# Designing a minibinder for a Youngiibacter DUF434 protein

The target is a DUF434 domain-containing protein from Youngiibacter.

Target sequence: METKPKRGFDRADRDDFTGSALLRLKAAREELKWLLDRGYSMDTAATFIGNHHSLTARQRNALKRSVSSTGDLQNRLKKLITPAEISGRKVLVDGFNIIITLETALSGSLLILCGDGVIRDLAGLRGTYHLIPQTDLAIMLILQSLESTGASSARIYLDSPVSNSGRLRQRILEISSSFQLPVEVILADDTDKMMEGNENIITGDSILLDSCISWINLTRDIIMGIEVDPFIADLSE

Starting binder: DDEKEEKVRELYKEAAEFLKKRGYSEALASIVASYFDAFFDYDDDDDDDEYVERLVKNLKVLFKILRRR

In silico complex, binder last:
Amino acid sequence: METKPKRGFDRADRDDFTGSALLRLKAAREELKWLLDRGYSMDTAATFIGNHHSLTARQRNALKRSVSSTGDLQNRLKKLITPAEISGRKVLVDGFNIIITLETALSGSLLILCGDGVIRDLAGLRGTYHLIPQTDLAIMLILQSLESTGASSARIYLDSPVSNSGRLRQRILEISSSFQLPVEVILADDTDKMMEGNENIITGDSILLDSCISWINLTRDIIMGIEVDPFIADLSE
Amino acid sequence: DDEKEEKVRELYKEAAEFLKKRGYSEALASIVASYFDAFFDYDDDDDDDEYVERLVKNLKVLFKILRRR
């Protein structure tokens, strides 16, 4: 029996991220933010709250990705810029992060709308990765969106230790030949190290967003602009 | 589902005609081919109607991009 190529699919998500389960997650989110704002560590607070609500590991992961302290959120959001502000400028893209989130959206699998307005997946495939049919469309969507912003060029970073990173690089370059946007794809041992402290970055990785000079929430714009009826659990408020 | 399969066949014909008219790019043709390969590898005995609906939605997004180019 062969499984269909889907990114980030989990059979339990419809039960665990909708209805009363989602309401419980929203309550947990408010409790977690309250503790973070009072100096509790994420690990301690999320464990306590997760145990209290009997959350699954996947629900706890979503919670931790969706919540930041008020101070951290404000610092991150002040660096957010609009797509119009990158016209004529070079952008840096966290390749696997963005591509996997878009593949997840195209697959109809669970996405989380987080407190910073970023849409994140729970796929967790950075160490093992295979190209799927949705990969090509995700690449096209990224390149189409960047070209429409008027960005002068894009540098896409891929973590070289991730399986098939070379094949993904080759595929991005092949597809990019149909676009006017200049694109380079860099395989790096540690893309976070290469991207930290830079301006005009595109990623859902909160560590990079907290260390950057400026960032664009491009992935959310793409997902909200395509008619694929994505499965989004709203944990932003 | 015969209606969903017919819809995918119509989308495939539309893409093929579009690429033919535009002088075809190998990269764009390969994207279309990969989506149709995924659809035609689909096992008819599988009752995952959501998967097919997602493929159709994806193909519609793809064709909108191709038409604008």
């Amino acid at each position: 029996m062969e499984t269909k190529p889907k990114r980030g699919f989990d059979r339990a998500d419809r039960d665990d991220f909708t209805g009363s389960a989602l309401l419980r997650l929203k309550a947990a989110r408010e409790e977690l933010k309250w503790l973070l704002d009072r100096g509790y560590s994420m690990d301690t607070a999320a464990t306590f709250i997760g145990n209290h609500h009997s959350l699954t590991a996947r629900q706890r992961n979503a919670l931790k990705r969706s919540v930041s302290s008020t101070g951290d959120l404000q610092n991150r959001l002040k660096k957010l810029i609009t797509p119009a502000e990158i016209s004529g400028r070079k952008v840096l893209v966290d390749g696997f992060n963005i591509i996997i989130t878009l593949e997840t959206a195209l697959s109809g699998s669970l996405l989380i709308l987080c407190g910073d307005g970023v849409i994140r997946d729970l796929a967790g495939l950075r160490g093992t990765y295979h190209l799927i049919p949705q990969t090509d469309l995700a690449i096209m969507l990224i390149l189409q969106s960047l070209e429409s912003t008027g960005a002068s060029s894009a540098r896409i970073y891929l973590d070289s230790p991730v399986s098939n990173s070379g094949r993904l690089r080759q595929r991005i370059l092949e597809i990019s030949s149909s676009f006017q946007l200049p694109v380079e794809v860099i395989l790096a041992d540690d893309t976070d190290k290469m991207m930290e402290g830079n301006e005009n970055i595109i990623t859902g990785d909160s560590i990079l967003l907290d260390s950057c000079i400026s960032w664009i929430n491009l992935t959310r714009d793409i997902i909200m602009g395509i008619e694929v009826d994505p499965f989004i659990a709203d944990l932003s408020e | 589902d015969d209606e969903k399969e017919e819809k995918v066949r119509e989308l495939y014909k539309e893409a093929a005609e579009f690429l033919k008219k535009r002088g075809y790019s190998e990269a764009l043709a390969s994207i279309v081919a990969s989506y149709f390969d995924a659809f035609f590898d689909y096992d008819d005995d599988d009752d995952d109607d959501e998967y097919v609906e997602r493929l159709v939605k994806n193909l519609k997004v793809l064709f909108k991009i191709l038409r604008r180019r």

Every structure and binding effect described here is predicted by computation, not measured.

## 1. What does Ala27Ile/Leu28Phe do to the starting binder?

Predicted binding is stronger. In the binder's second helix, Ala27 only grazes the target, whereas the longer Ile27 settles against its Ile175, a plausible hydrophobic benefit. Phe28 does not keep leucine's contacts with target Met140 and Ser178 in this model. The pair becomes the template, the design on which further candidates build.

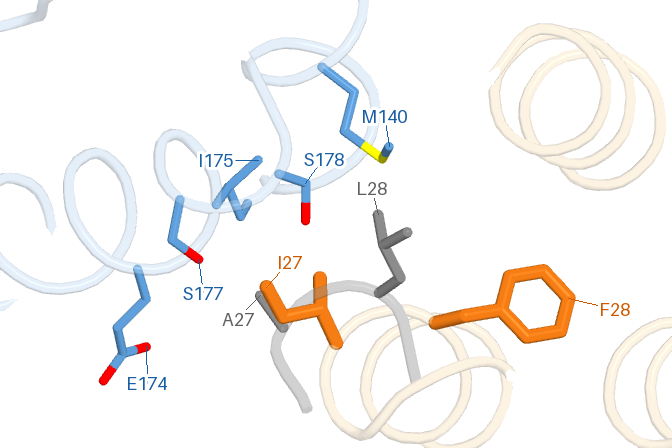
Ala27Ile/Leu28Phe near target Met140, Ile175 and Ser178, with old side chains gray, new ones orange and target residues blue. The close-ups each come from a single predicted structure, whose polar contacts are dashed; the text counts only contacts that most of the models share.

## 2. How does Asp41Glu/Tyr42Phe/Arg54Met fare?

It brings a large predicted gain. In the third helix, Arg54 hydrogen-bonds to the target backbone at Ala105, Val228 and Asp229; Met54 instead lies against Leu106, Ser107 and Gln134, a patch that may prefer an uncharged side chain. In the preceding loop, Phe42 keeps tyrosine's contacts with target Glu2 through Pro5 and adds a backbone hydrogen bond to Lys4. Position 41 makes no lasting contact either way. No mutation can be credited alone, and all three enter the template.

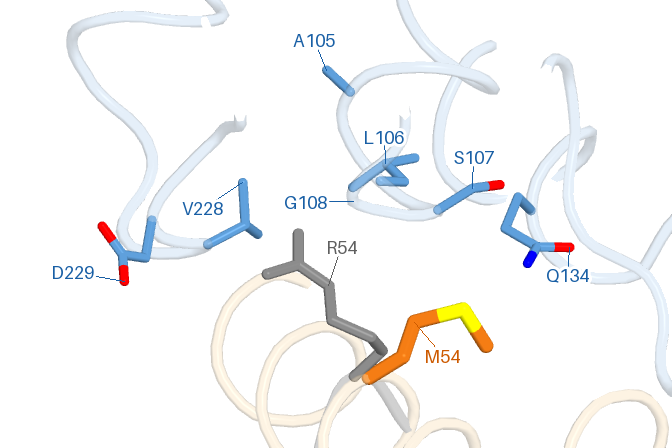
Arg54Met among target Leu106, Ser107, Gln134, Val228 and Asp229.

## 3. What follows from Ile31Thr/Phe39Gln/Leu62Val?

This candidate ranks far lower, and the binder shifts position. In the second helix, Thr31 trades isoleucine's contacts with target Asp136 and Met140 for Arg171, and Gln39 leaves target Lys4 for Pro133. Val62, in the third helix, still reaches target Leu137 and Met140. Making two hydrophobic residues polar may be what unseats the binder.

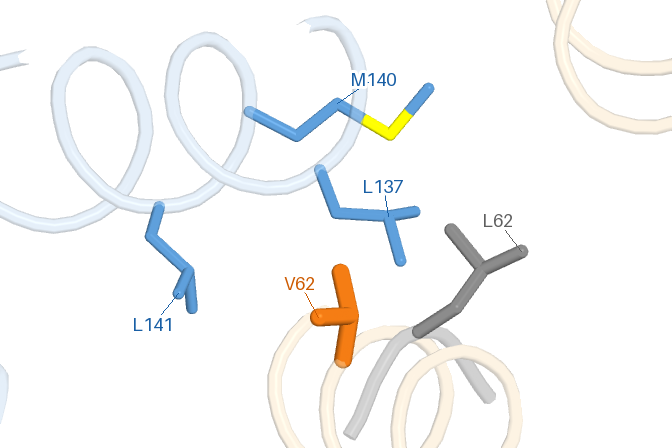
Leu62Val beside target Leu137, Met140 and Leu141.

## 4. Where does Met54Ser/Arg69Trp lead?

To a large predicted loss. Ser54 only brushes the target patch that methionine covers, probably because it is too short. At the binder's C-terminus, Trp69 rests on target Ser178, giving up arginine's hydrogen bonds, its salt bridge to Glu147 and its contact with Phe179. Either mutation could be responsible.

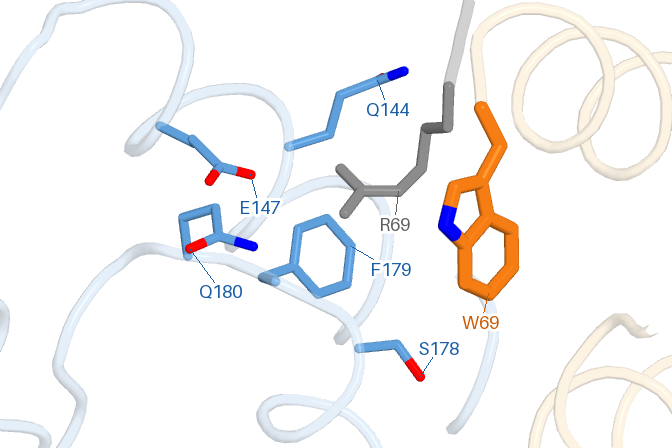
Arg69Trp near target Gln144, Glu147, Ser178 and Phe179.

## 5. What happens with Phe28Ala/Tyr35Met/Ala38Leu?

These second-helix mutations are expected to hurt greatly. In the current template Phe28 does lie on target Met140 and Ser178, which alanine cannot reach. Met35 retains little of tyrosine's contact with target Pro133 and Gln134. Leu38 adds target Pro133 to its Pro5 contact, apparently too little to offset the loss of two rings.

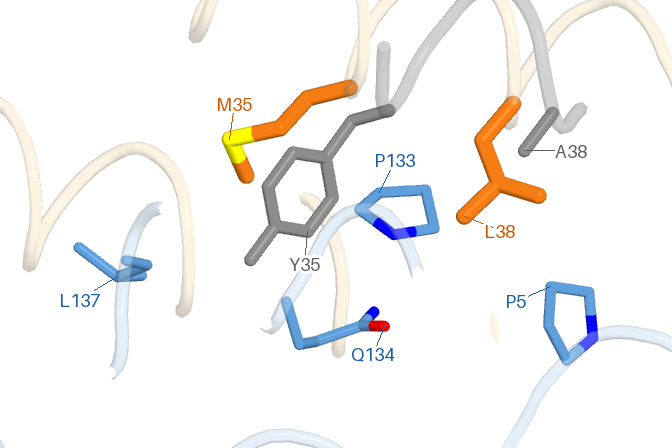
Ala38Leu and Tyr35Met near target Pro5, Pro133 and Gln134.

## 6. How does Glu17Lys/Ile65Val compare?

Predicted binding is weaker. In the third helix, the shorter Val65 keeps target Met140 and Gln144 but loses Leu141. Position 17, in the first helix, has no stable target contact with either charge. The binder's loop also loses backbone hydrogen bonds to target Lys4, so the cause is unclear.

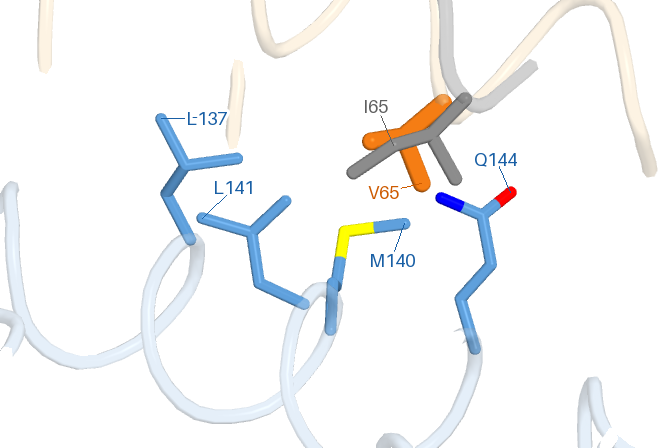
Ile65Val beside target Met140, Leu141 and Gln144.

## 7. What comes of Lys57Trp/Asn58Lys/Leu62Met?

It ranks far lower, with no reliable binding arrangement to inspect. In the template's third helix, Lys57 touches target Val228, Leu62 sits on Leu137 and Met140, and Asn58 fits against Leu106 and Leu137 while hydrogen-bonding to the Leu106 backbone. A long, charged lysine may suit that last site poorly.

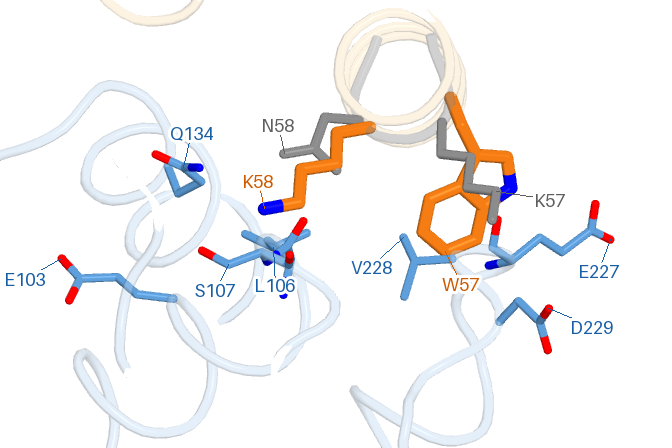
Asn58Lys and Lys57Trp laid onto the template's pose, near target Leu106 and Val228.

## 8. What is the effect of Ala38Phe/Asp44Leu/Tyr51Phe?

It is expected to reduce affinity. Phe38 adds target Pro133 to alanine's Pro5 contact, and third-helix Phe51 adds Pro5 to tyrosine's Lys4 contact. In the loop, however, Leu44 loses aspartate's hold on target Thr3 and Lys4. Binder residues 34, 35 and 39 also lose contacts, so the ring at 38 may crowd its neighbours.

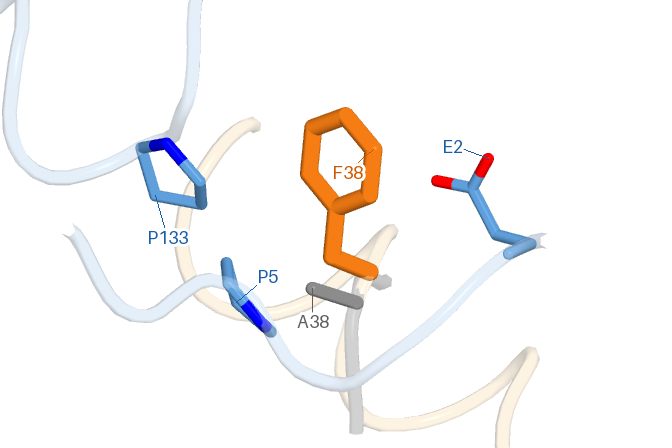
Ala38Phe near target Glu2, Pro5 and Pro133.

## 9. How does Ser25Pro/Arg69Leu turn out?

The pair is expected to help. Leu69 gives up arginine's polar bonds but stays on target Phe179, which binder Ile65 now also touches, suggesting that a compact hydrophobic residue suits this spot. Pro25, like serine, only skims target Ser178. It may stiffen the loop before the second helix, where Ile27 gains target Arg171 and Glu174. Both mutations join the template.

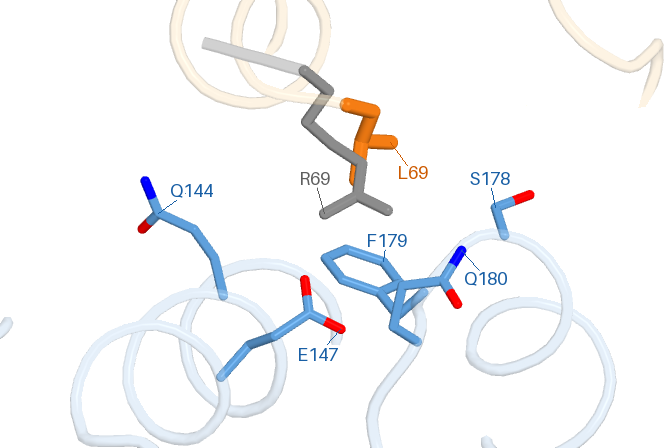
Arg69Leu near target Gln144, Glu147 and Phe179.

## 10. What does Val52Leu/Ile65Val do?

Predicted binding is about the same, so the template stays. Third-helix position 52 has no lasting target contact as either residue. Val65 loses target Leu141 and Phe179 at no evident cost, hinting that the loss in candidate 6 involves Glu17Lys or depends on the older template.

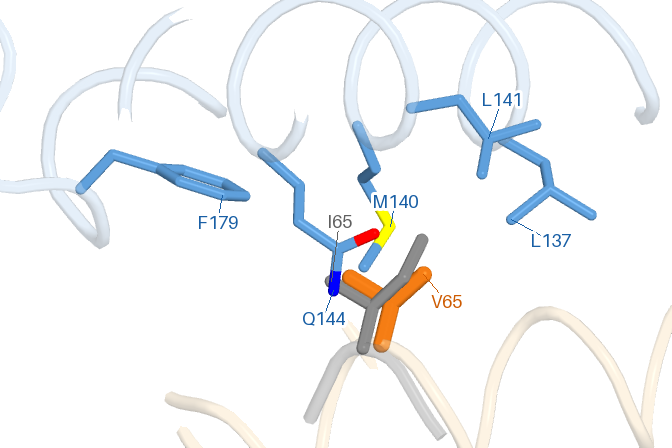
Ile65Val beside target Met140, Leu141, Gln144 and Phe179.

## 11. And Ile65Val/Arg68Lys?

This candidate ranks level with the template, which is retained. Val65 again keeps only target Met140 and Gln144. Near the end of the third helix, Lys68 preserves arginine's charge and, like it, hardly meets target Gln144, so there is probably little to disturb.

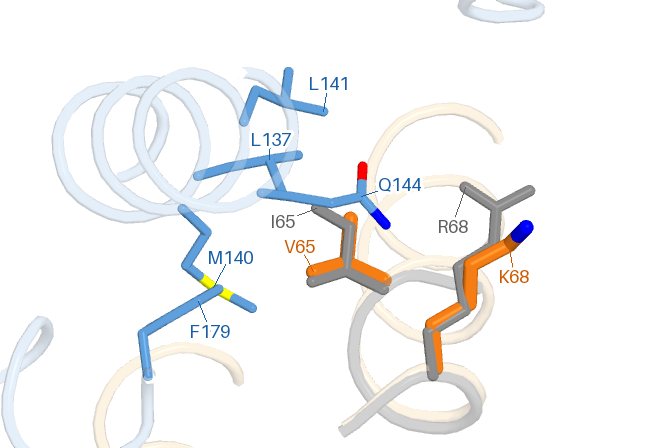
Ile65Val and Arg68Lys near target Met140, Gln144 and Phe179.

## 12. How does Ser34Tyr/Tyr35Met/Leu62Met fare?

There is no clear predicted gain or loss, and the template stands. Tyr34 keeps serine's contact with target Pro133, adds Ile132 and hydrogen-bonds to the Leu131 backbone. Met35 exchanges target Pro133 and Gln134 for Leu137, while Met62 preserves leucine's contacts. Binder Asp47 lets go of target Lys4, so gains and losses may cancel.

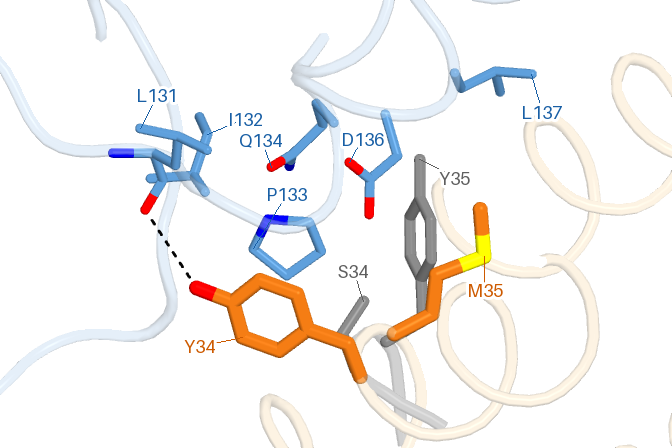
Ser34Tyr and Tyr35Met near target Leu131, Ile132, Pro133 and Leu137.

## 13. What follows from Ser34Gln/Tyr35Arg/Leu62Tyr?

Predicted binding is much weaker, and no trustworthy complex emerges. Arg35 would bring charge to the target's Pro133 and nearby Leu137, while Tyr62 would put a bulky ring where leucine meets target Leu137 and Met140. Both are plausible causes, though Gln34, also at the Pro133 site, may contribute.

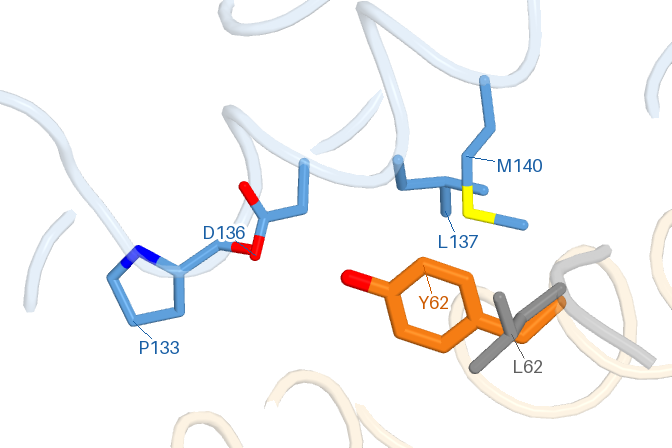
Leu62Tyr near target Asp136, Leu137 and Met140.

## 14. What happens with Glu50Gln/Leu62Pro?

A large loss is predicted, and the binder cannot be placed with confidence. Neutral Gln50 cannot form glutamate's salt bridge to target Lys6. Proline lacks the backbone NH that a helix needs, so Pro62 probably distorts the third helix where it meets target Leu137 and Met140.

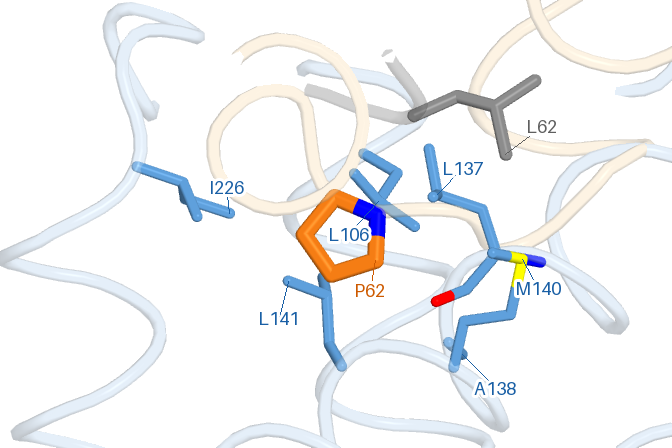
Leu62Pro laid onto the template's pose, near target Leu137, Met140 and Leu141.

## 15. Where does Ser34Tyr/Ile65Val lead?

Expected affinity hardly moves, and neither mutation is kept. Tyr34 again reaches target Leu131 and Ile132, while Val65 again drops Leu141 and Phe179. Since Val65 appears neutral on this template, tyrosine's extra contacts seem to add little.

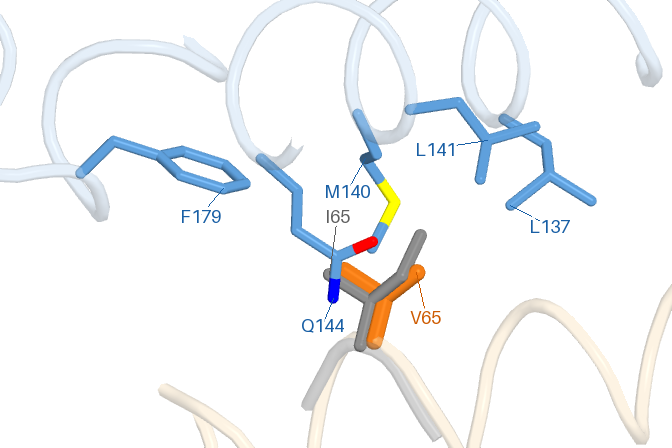
Ile65Val near target Met140, Leu141, Gln144 and Phe179.

## 16. How does Leu62Met/Ile65Val compare?

It ranks about the same, leaving the template in place. Flexible, hydrophobic Met62 covers target Leu137 and Met140 as leucine does, and Val65 loses only Leu141. This tolerance points to Lys57Trp or Asn58Lys as the likelier trouble in candidate 7.

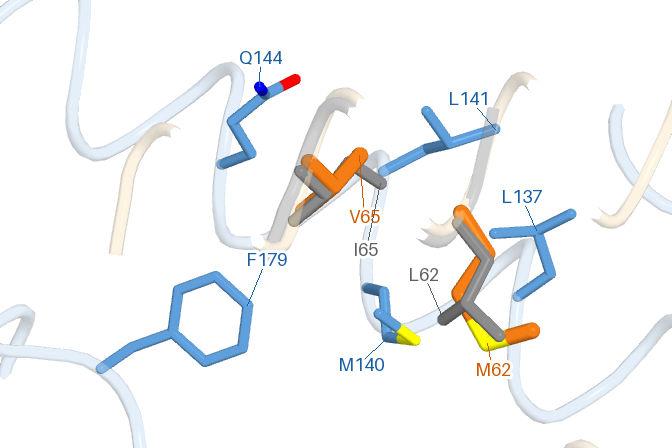
Ile65Val and Leu62Met against target Leu137, Met140 and Phe179.

## 17. What is the effect of Ile31Tyr/Phe39Tyr?

It is expected to reduce affinity sharply. Tyr31 touches target Asp136 as isoleucine does, but Tyr39 loses phenylalanine's contact with target Lys4, and binder Ser34 slips off target Pro133. These second-helix positions may accommodate polar groups poorly, which would also fit candidate 3, although both candidates change them together.

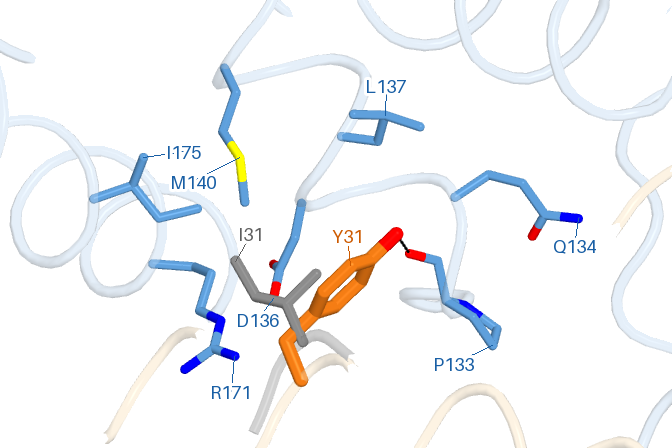
Ile31Tyr near target Asp136, Met140, Arg171 and Ile175.

## 18. What comes of Pro25Tyr/Ser34Ile?

The candidate ranks far lower. Ile34 still meets target Pro133, and Tyr25 loses only a glancing contact with target Ser178, which explains little. Nearby, however, Ile27 loses target Arg171 and Glu174, and Phe28 loses Met140. Removing the proline, or adding a branched side chain at 34, may disturb how the second helix sits.

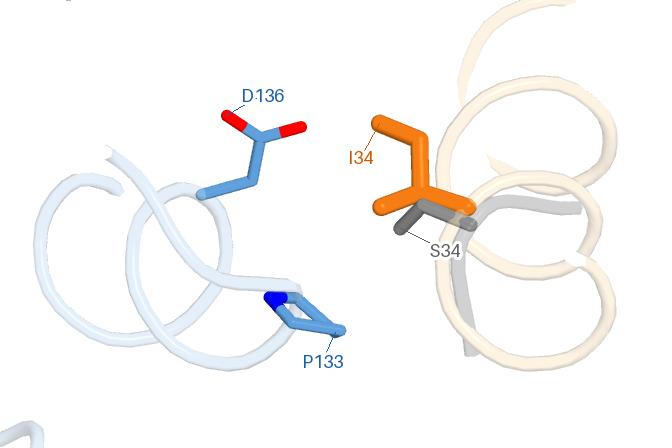
Ser34Ile beside target Pro133 and Asp136.

## What this target wants from a binder

The best design is candidate 9, carrying Ser25Pro/Ala27Ile/Leu28Phe/Asp41Glu/Tyr42Phe/Arg54Met/Arg69Leu. It ranks far above the start and has a confidently predicted interface.

Final binder: DDEKEEKVRELYKEAAEFLKKRGYPEIFASIVASYFDAFFEFDDDDDDDEYVEMLVKNLKVLFKILRRL

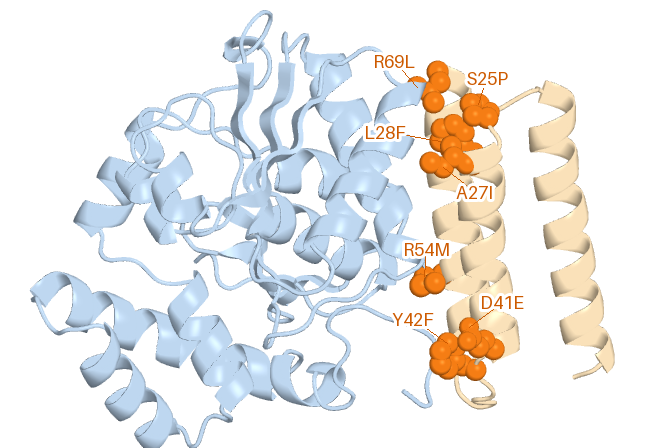
The final complex, with the target pale blue, the binder pale orange and side chains that differ from the start as orange spheres.

Because mutations come in groups, preferences at single positions are inferences. The predictions favor a largely hydrophobic third helix and tail: Met54 against target Ser107 and Gln134; Val61, leucine or methionine at 62, and isoleucine or valine at 65 over target Leu137, Met140 and Leu141; and Leu69 on target Phe179. Among these, polar Asn58 bonds to the target's Leu106 backbone.

For the second helix, preceded by Pro25, they favor Ile27 on target Ile175, Phe28 on Met140, Ile31 on Asp136 and a small Ala38 on Pro5. Ser30 hydrogen-bonds to target Arg171, and serine or tyrosine at 34 meets Pro133 alongside Tyr35. The target's N-terminal stretch is matched by rings and acids: Phe39, Phe42 and Tyr51 lie against its Lys4, while Asp47, Asp48 and Glu50 pair with its Lys4 and Lys6.

The predictions argue against polar replacements at 31 and 39, shrinking 28 or 54, enlarging 38, new positive charge at 35 or 58, and proline or tyrosine at 62. Extra contacts alone do not ensure stronger predicted binding.